Tuning a minibinder against the phosphatase RsbX

The target is RsbX, a phosphoserine phosphatase from Sandaracinus amylolyticus. Its site is mostly loops, where small and nonpolar residues lie beside a cluster of aspartates. The binder is a helical protein of 66 residues.

Target sequence: MSERLGSDARASGSIARFEIAGQARALRGVERCGDAWAAMPAGEAGVVLAVADGVGHGDAAHAASTRALALVRTLIAEDAARALTDVIARCHRDALGSVGLALLVLRAGPSGVELCGVGNVEVRSWPARESRGVSYAGTVGYRYRTTRAFTSTLERGDVLALTTDGVRSTFALSRPGASLPAYVESALDAHAREHDDATMVVVRHAED

Starting binder: VDEIFEKVIRYLKKQGDDELARFVKFQYRVYRKENPDANREEVKRFFRKIFSHDSHVSLKLLRLLR

This is the structural model for those sequences.
């Protein structure tokens, strides 16, 4: 299946009726990015997106993030409807002993959007019709309180953006043009913090 | 450089959070091994990032890290 997207780099494509573009940028002067992202099929009509922000800069943060996303891929491949709280809990147990990470997992499909997160990965939507939910305080691989998944609606043309804290709060999600990769690159050029890893993933529910 | 780390650990221990202090010490040790030339501002950013999730504890800690 060629519909697997993500990593610690730039990628774009479609999964089911979802257009996706993502980019992770390592801190200047650091070879390995502590952030990572992934997109994967969730059944025939859905998609799962995950964004991880490993603590620190360098090899340990990179390893924590990429290992967590590999586990997310495995868990969703085993059961596309797996509770996102279970995905987080499984990633937490697997990450014990690591430097820890922030992790947000989002599932989109015909019936809407569901998300679950620990730490400070944020989700924004355009139009800003309703709250998509919040991540719970804590660190995957160390400690967090009991999480819950948040559900919300999804309409054709809706756009979601998932960002790590390397993207400045000045970023406001607007309606992207035809090219999601160009939108992400331009947004990161304008809003990525100079001194942190930065990641943005944008997903659009196809209008047609 | 380690002055900031020592202040952070002292703060956490004063709050009675010895388990968090041990975890933060581990995170810092790994960070310094991979970033041996990190300057004072880079270390401040490291701690600001790892504490950004705890709004009640981080206010006083953020002042220390300014």
């Amino acid at each position: 299946m060629s519909e697997r997207l993500g990593s610690d780099a730039r990628a774009s494509g479609s999964i089911a009726r979802f257009e996706i573009a993502g980019q992770a940028r390592a801190l200047r002067g650091v070879e390995r990015c502590g952030d990572a992202w992934a997109a994967m099929p969730a059944g025939e009509a859905g998609v799962v997106l995950a964004v991880a922000d490993g603590v620190g800069h360098g090899d340990a943060a990179h390893a924590a993030s990429t290992r967590a996303l590999a586990l997310v891929r495995t868990l969703i491949a085993e059961d596309a409807a797996r509770a996102l709280t279970d995905v987080i809990a499984r990633c937490h147990r697997d990450a014990l002993g690591s430097v820890g990470l922030a992790l947000l997992v989002l599932r989109a499909g015909p019936s809407g959007v569901e998300l679950c997160g620990v730490g400070n990965v944020e989700v924004r939507s355009w139009p800003a019709r309703e709250s998509r939910g919040v991540s719970y305080a804590g660190t995957v691989g160390y400690r967090y309180r009991t999480t819950r998944a948040f559900t919300s609606t999804l309409e054709r043309g809706d756009v979601l953006a998932l960002t790590t804290d390397g993207v400045r709060s000045t970023f406001a999600l607007s309606r992207p043009g035809a090219s999601l990769p160009a939108y992400v690159e331009s947004a990161l050029d304008a809003h990525a913090r100079e001194h942190d890893d930065a990641t943005m993933v944008v997903v659009r529910h196809a209008e047609d | 450089v380690d002055e900031i780390f020592e202040k952070v650990i002292r703060y956490l221990k004063k709050q009675g959070d010895d388990e968090l202090a041990r975890f933060v010490k581990f995170q810092y040790r790994v960070y310094r091994k991979e970033n041996p030339d990190a300057n004072r501002e880079e270390v401040k950013r490291f701690f600001r990032k790892i504490f950004s999730h705890d709004s009640h504890v981080s206010l006083k800690l953020l002042r220390l890290l300014r």

On the target, the site includes the loop from V55 to G58, the loop carrying V99, a stretch from A137 to R143, and the acidic D53, D165 and D196. The binder meets it mainly with helices 2 and 3. All structures and binding changes here come from a model's predictions, not from measurements. Every substitution is in the binder, and each mutant is built on and compared with the best design so far.

The first mutant, F26S with E34H, ranks far lower than the start. F26 had rested against the target's S98 and V99, while E34 had hydrogen-bonded to the backbone of its D59 and A60. The model cannot place the mutant reliably, and losing either the ring or the carboxylate could be responsible.

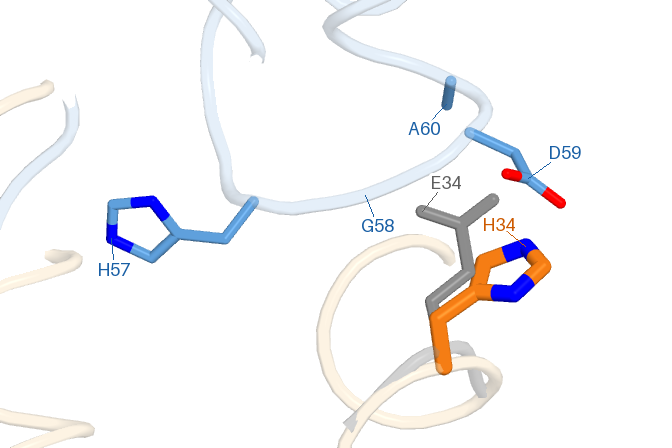
E34H, laid onto the earlier pose near target H57 to A60, with the old side chain gray, the new one orange and target residues blue. Throughout, dashed lines are the polar contacts of just the one model drawn; the description keeps to bonds found in a majority of the models.

F26I, K49R and I50H together are predicted to diminish binding sharply. K49 had formed salt bridges with target D53, D165 and D196, and I50 had leaned on target V55. Arginine keeps the charge with a bulkier tip, and histidine makes a greasy position polar, but with no dependable pose neither can be singled out.

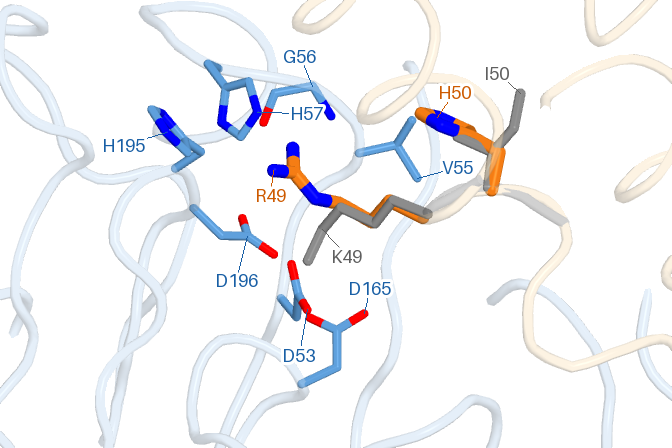
K49R and I50H, laid onto the earlier pose near target D53, V55, D165 and D196.

Combining E19A with F46E is expected to hurt badly. E19 had only grazed target Y142 and R143, whereas F46 had covered target G56. The pose becomes uncertain. My suspicion falls on F46E, since a carboxylate is a poor replacement for a ring lying against glycine.

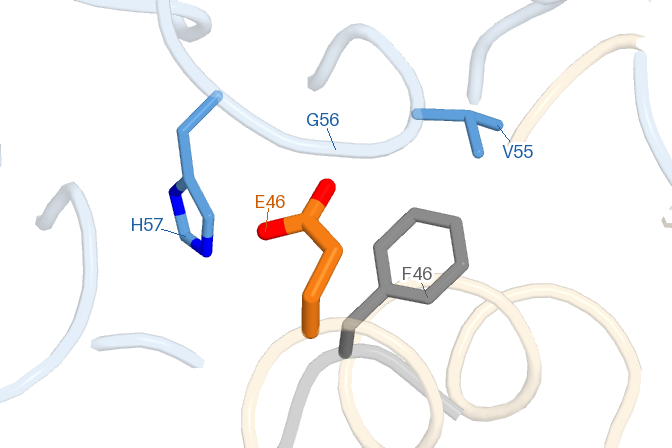
F46E beside target V55, G56 and H57.

The mutant carrying E19D, S52K and H53N ranks higher. N53 hydrogen-bonds to target N120, which histidine had simply rested against, while K52 gives up serine's bond to N120 and just brushes it and target D165. D19 remains peripheral. The amide may suit N120 better, though the credit is shared, and all three substitutions are carried forward.

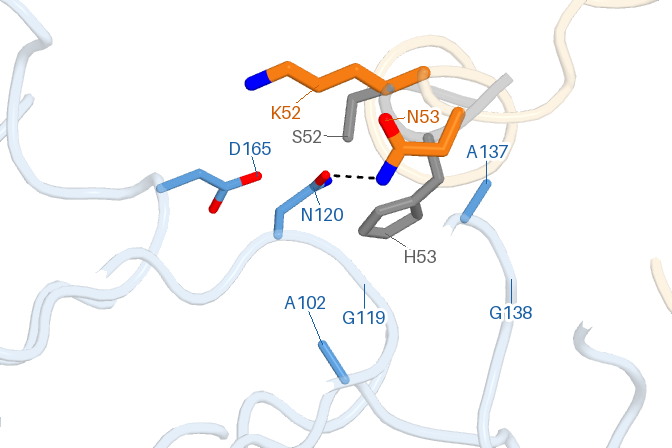
H53N and S52K near target N120, G138 and D165.

F26Y plus N53M is predicted to boost binding. Y26 stays against target V99 and adds a hydrogen bond to the backbone of target G97. M53 trades the N120 bond for nonpolar contact with target V55, A102 and T139, plus a backbone-to-backbone bond with G138. A long, flexible side chain plausibly fills this recess better. This becomes the best design so far.

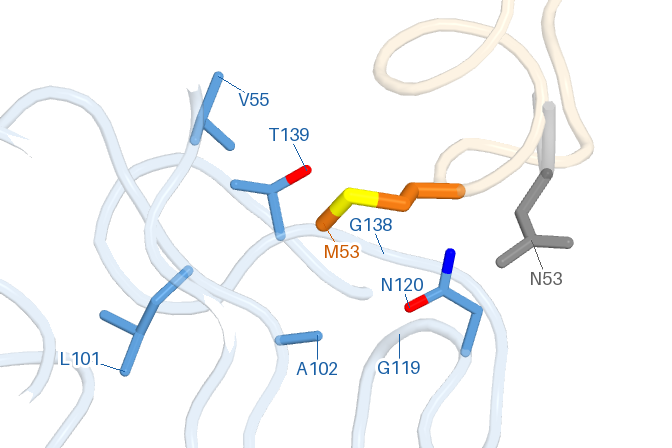
N53M among target V55, A102, N120, G138 and T139.

With Y26H, M53A and S55P, the design is expected to be a much weaker binder, and its placement is unreliable. Alanine cannot reach as far as methionine, histidine offers target V99 a smaller, more polar ring, and proline constrains a binder loop that had skimmed target A137. Any of these could contribute.

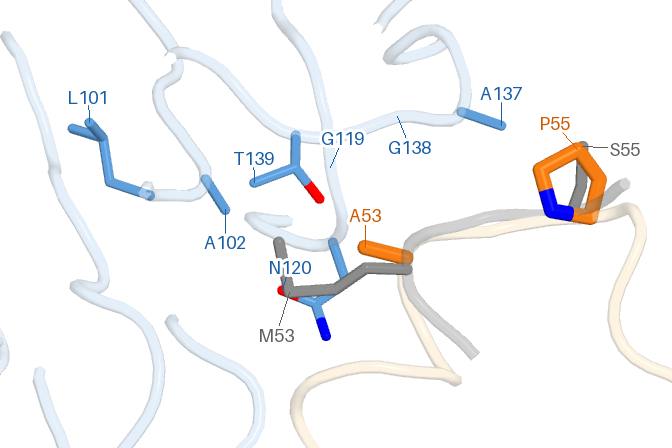
M53A and S55P near target A102, A137, G138 and T139.

Pairing Q27N with M53N is expected to reduce affinity. N27 preserves glutamine's contact and backbone hydrogen bond with target V99. N53 regains the bond to target N120 but leaves V55, A102 and T139, and binder D19 loses a hydrogen bond to target Y142. The lost methionine contacts seem the likelier cause.

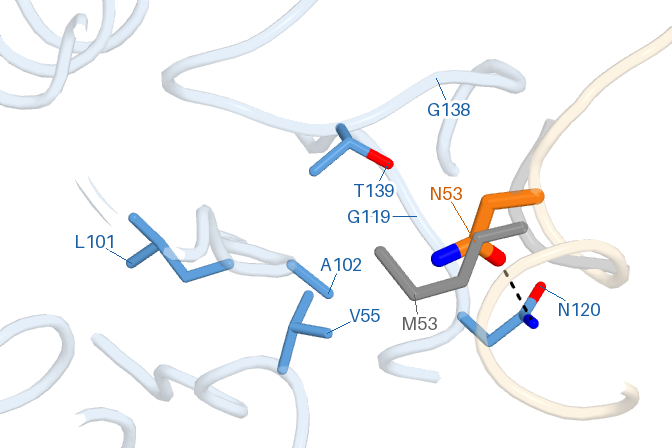
M53N amid target V55, A102, N120 and T139.

R45D, I50E and D54Y together rank far lower. R45 had lain against target H195, I50 against V55, and D54 had formed a salt bridge with R143. No trustworthy pose emerges. Besides removing that bridge, the mutant puts new acids on the helix facing the target's aspartates, so repulsion is a reasonable guess.

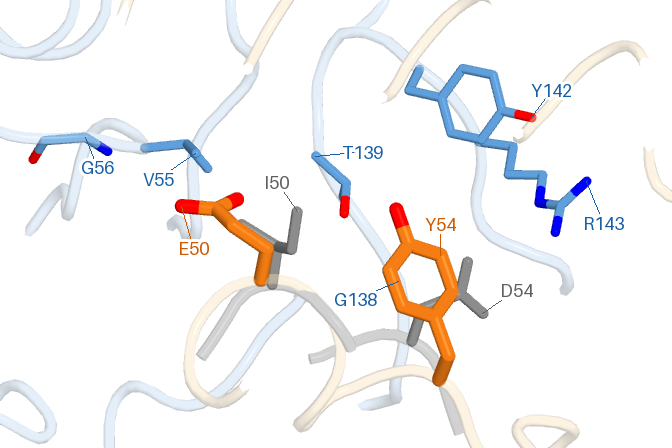
D54Y and I50E, laid onto the earlier pose near target V55, Y142 and R143.

Q27N with L62E is expected to enhance affinity. N27 holds target V99 as glutamine did, and position 62 makes no lasting target contact before or after. Binder F23 gains contact with V99, while Y26 loses its bond to target G97. These shifts do not clearly explain the gain. Both substitutions join the best design so far.

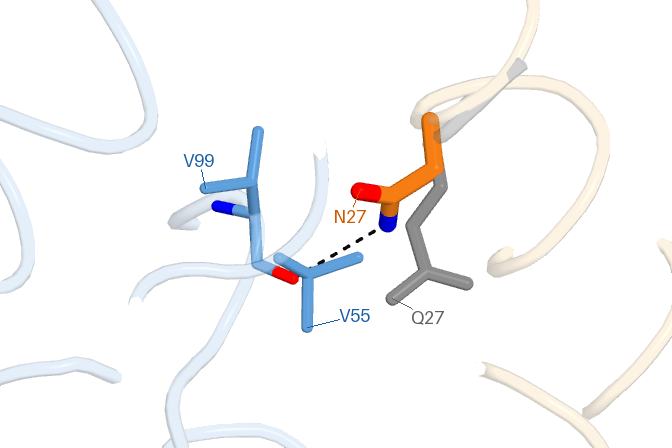
Q27N next to target V55 and V99.

The combination of F23L, Y26F and M53A is predicted to diminish binding greatly. F23 had spanned target V99 and Y142, and Y26 had also touched V99. All three side chains shrink, including the methionine, and the model no longer settles on a pose. Too little surface may remain to seat the helices.

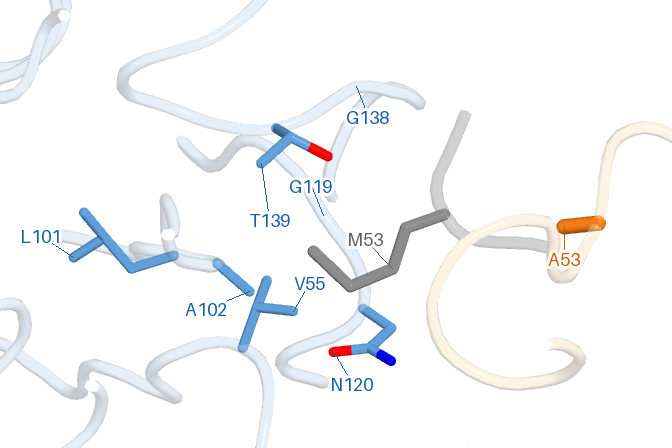
M53A, laid onto the earlier pose near target V55, A102 and T139.

Y26F with M53N also ranks much lower. F26 still touches target V99 and adds S98, while N53 again swaps methionine's nonpolar contacts for the bond to target N120. Farther away, binder E34 loses target G58 and binder N35 loses its bond to the H57 backbone, suggesting that the fit shifts beyond the substituted positions.

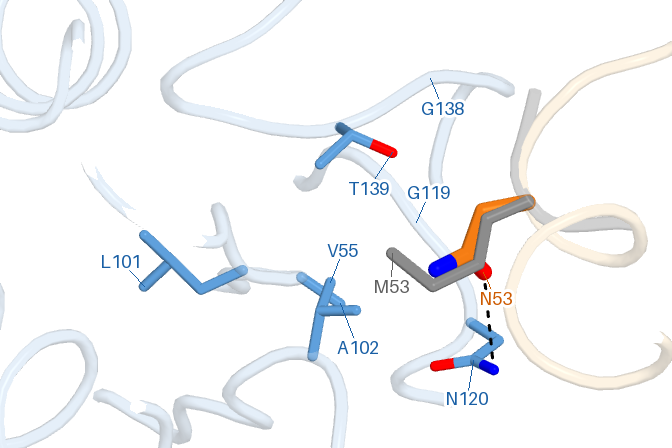
M53N near target V55, A102, N120 and G138.

Y31F and D54H are expected to hurt considerably. Position 31 is marginal with either ring, near target H57. H54 touches target G138 and Y142 and hydrogen-bonds to T139, but the salt bridge to R143 is gone. The new contacts apparently fail to replace the charge pair, although Y31F may contribute.

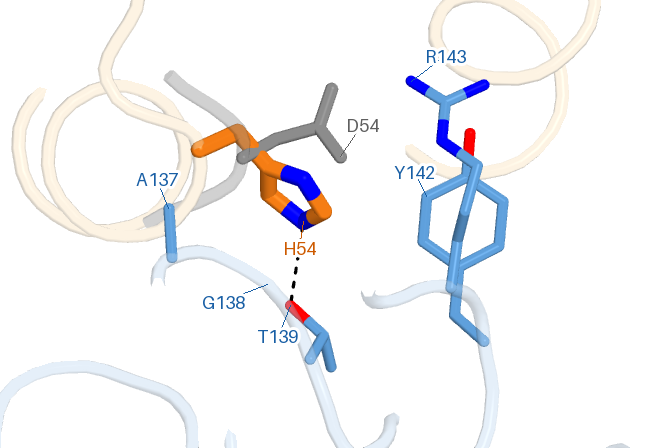
D54H beside target G138, T139, Y142 and R143.

A mutant with D17F, L20E and F23M is expected to be a far weaker binder. D17 had been at the fringe of target R143, but L20 and F23 had both pressed against target Y142. The pose is uncertain, perhaps because that tyrosine's nonpolar partners give way to a charge and a flexible chain.

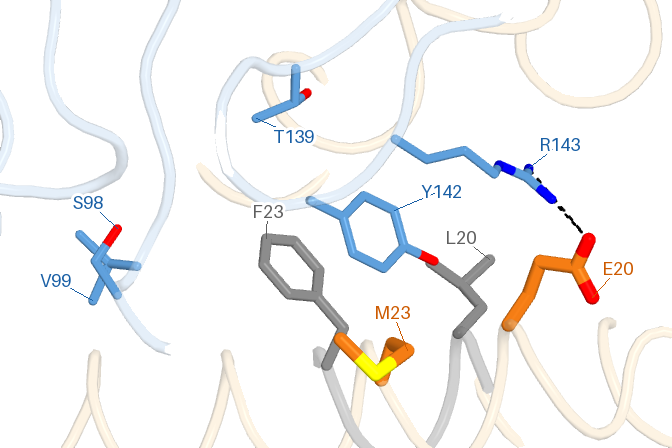
F23M and L20E near target V99, Y142 and R143.

D2N, K13E and M53N are predicted to diminish binding substantially. Positions 2 and 13, in helix 1, stay clear of the target. N53 bonds to target N120 but loses methionine's contacts and the backbone bond to G138. That is the most direct explanation, though the distant substitutions could affect the fold.

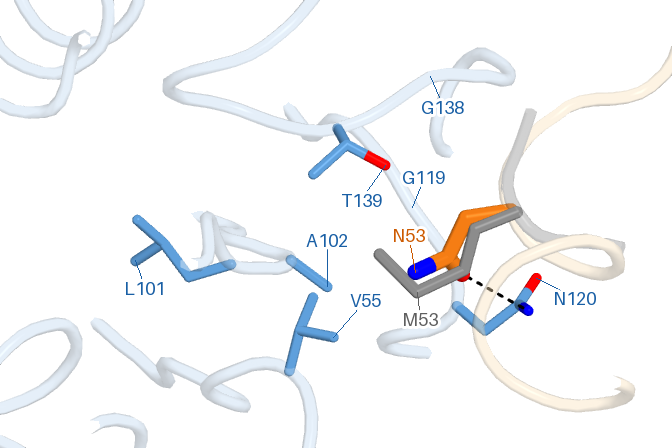
M53N with target V55, A102, N120, G138 and T139.

Putting I50V together with D54H ranks far lower. The shorter V50 hardly reaches target V55, and H54 again exchanges the R143 salt bridge for contacts around target T139. Binder K52 also ends up near the like-charged target R193. Both mutants containing D54H drop steeply, which points toward the salt bridge without isolating it.

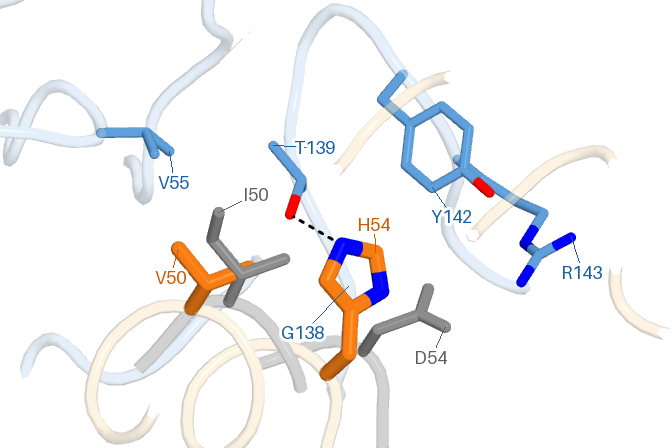
D54H and I50V near target V55, T139 and R143.

E34G with M53L is expected to reduce affinity markedly. Glycine abandons E34's contacts with target G58 to A60, and binder N35 loses its bond to target H57. L53 keeps the G138 backbone bond but sits against target G119 and N120 instead of V55, A102 and T139. Being hydrophobic may not be enough there, though the loss of E34 clouds the comparison.

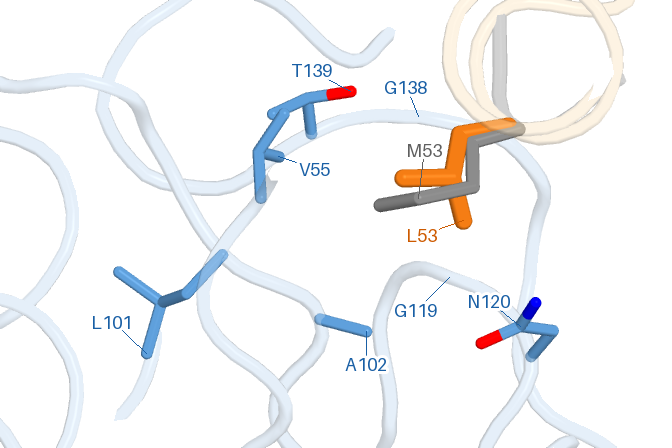
M53L among target V55, A102, G119, N120 and T139.

The best design overall is the one reached with Q27N and L62E. It differs from the start by E19D, F26Y, Q27N, S52K, H53M and L62E, ranks far higher, and has a confidently predicted interface.

Final binder: VDEIFEKVIRYLKKQGDDDLARFVKYNYRVYRKENPDANREEVKRFFRKIFKMDSHVSLKLERLLR

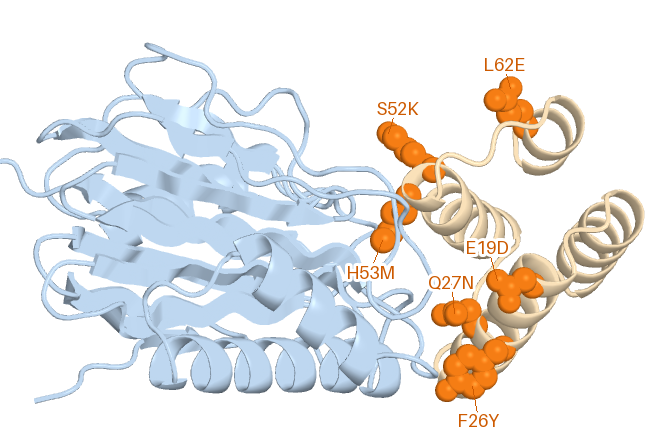
The final complex, with the target pale blue, the binder pale orange and side chains that differ from the start as orange spheres.

The predictions favor a binder that covers this target's nonpolar patches and pairs with its charges, with the caveat that no substitution was tested alone. On helix 2, they favor L20 and an aromatic F23 against target Y142, with F23, Y26, an amide at 27 and V30 gathered around target V99. Binder E34 and N35 supply polar groups for the backbone of the target's H57 to A60 stretch.

On helix 3, they favor F46 over target G56, I50 against V55, and a long, unbranched methionine at 53 reaching V55, A102 and T139. Binder K49 suits the aspartate cluster, and binder D54 suits target R143. What they suggest avoiding is shrinking the nonpolar anchors, putting acids at 20, 45, 46 or 50, stripping away E34, and trading the methionine's contacts or the D54 salt bridge for a new hydrogen bond.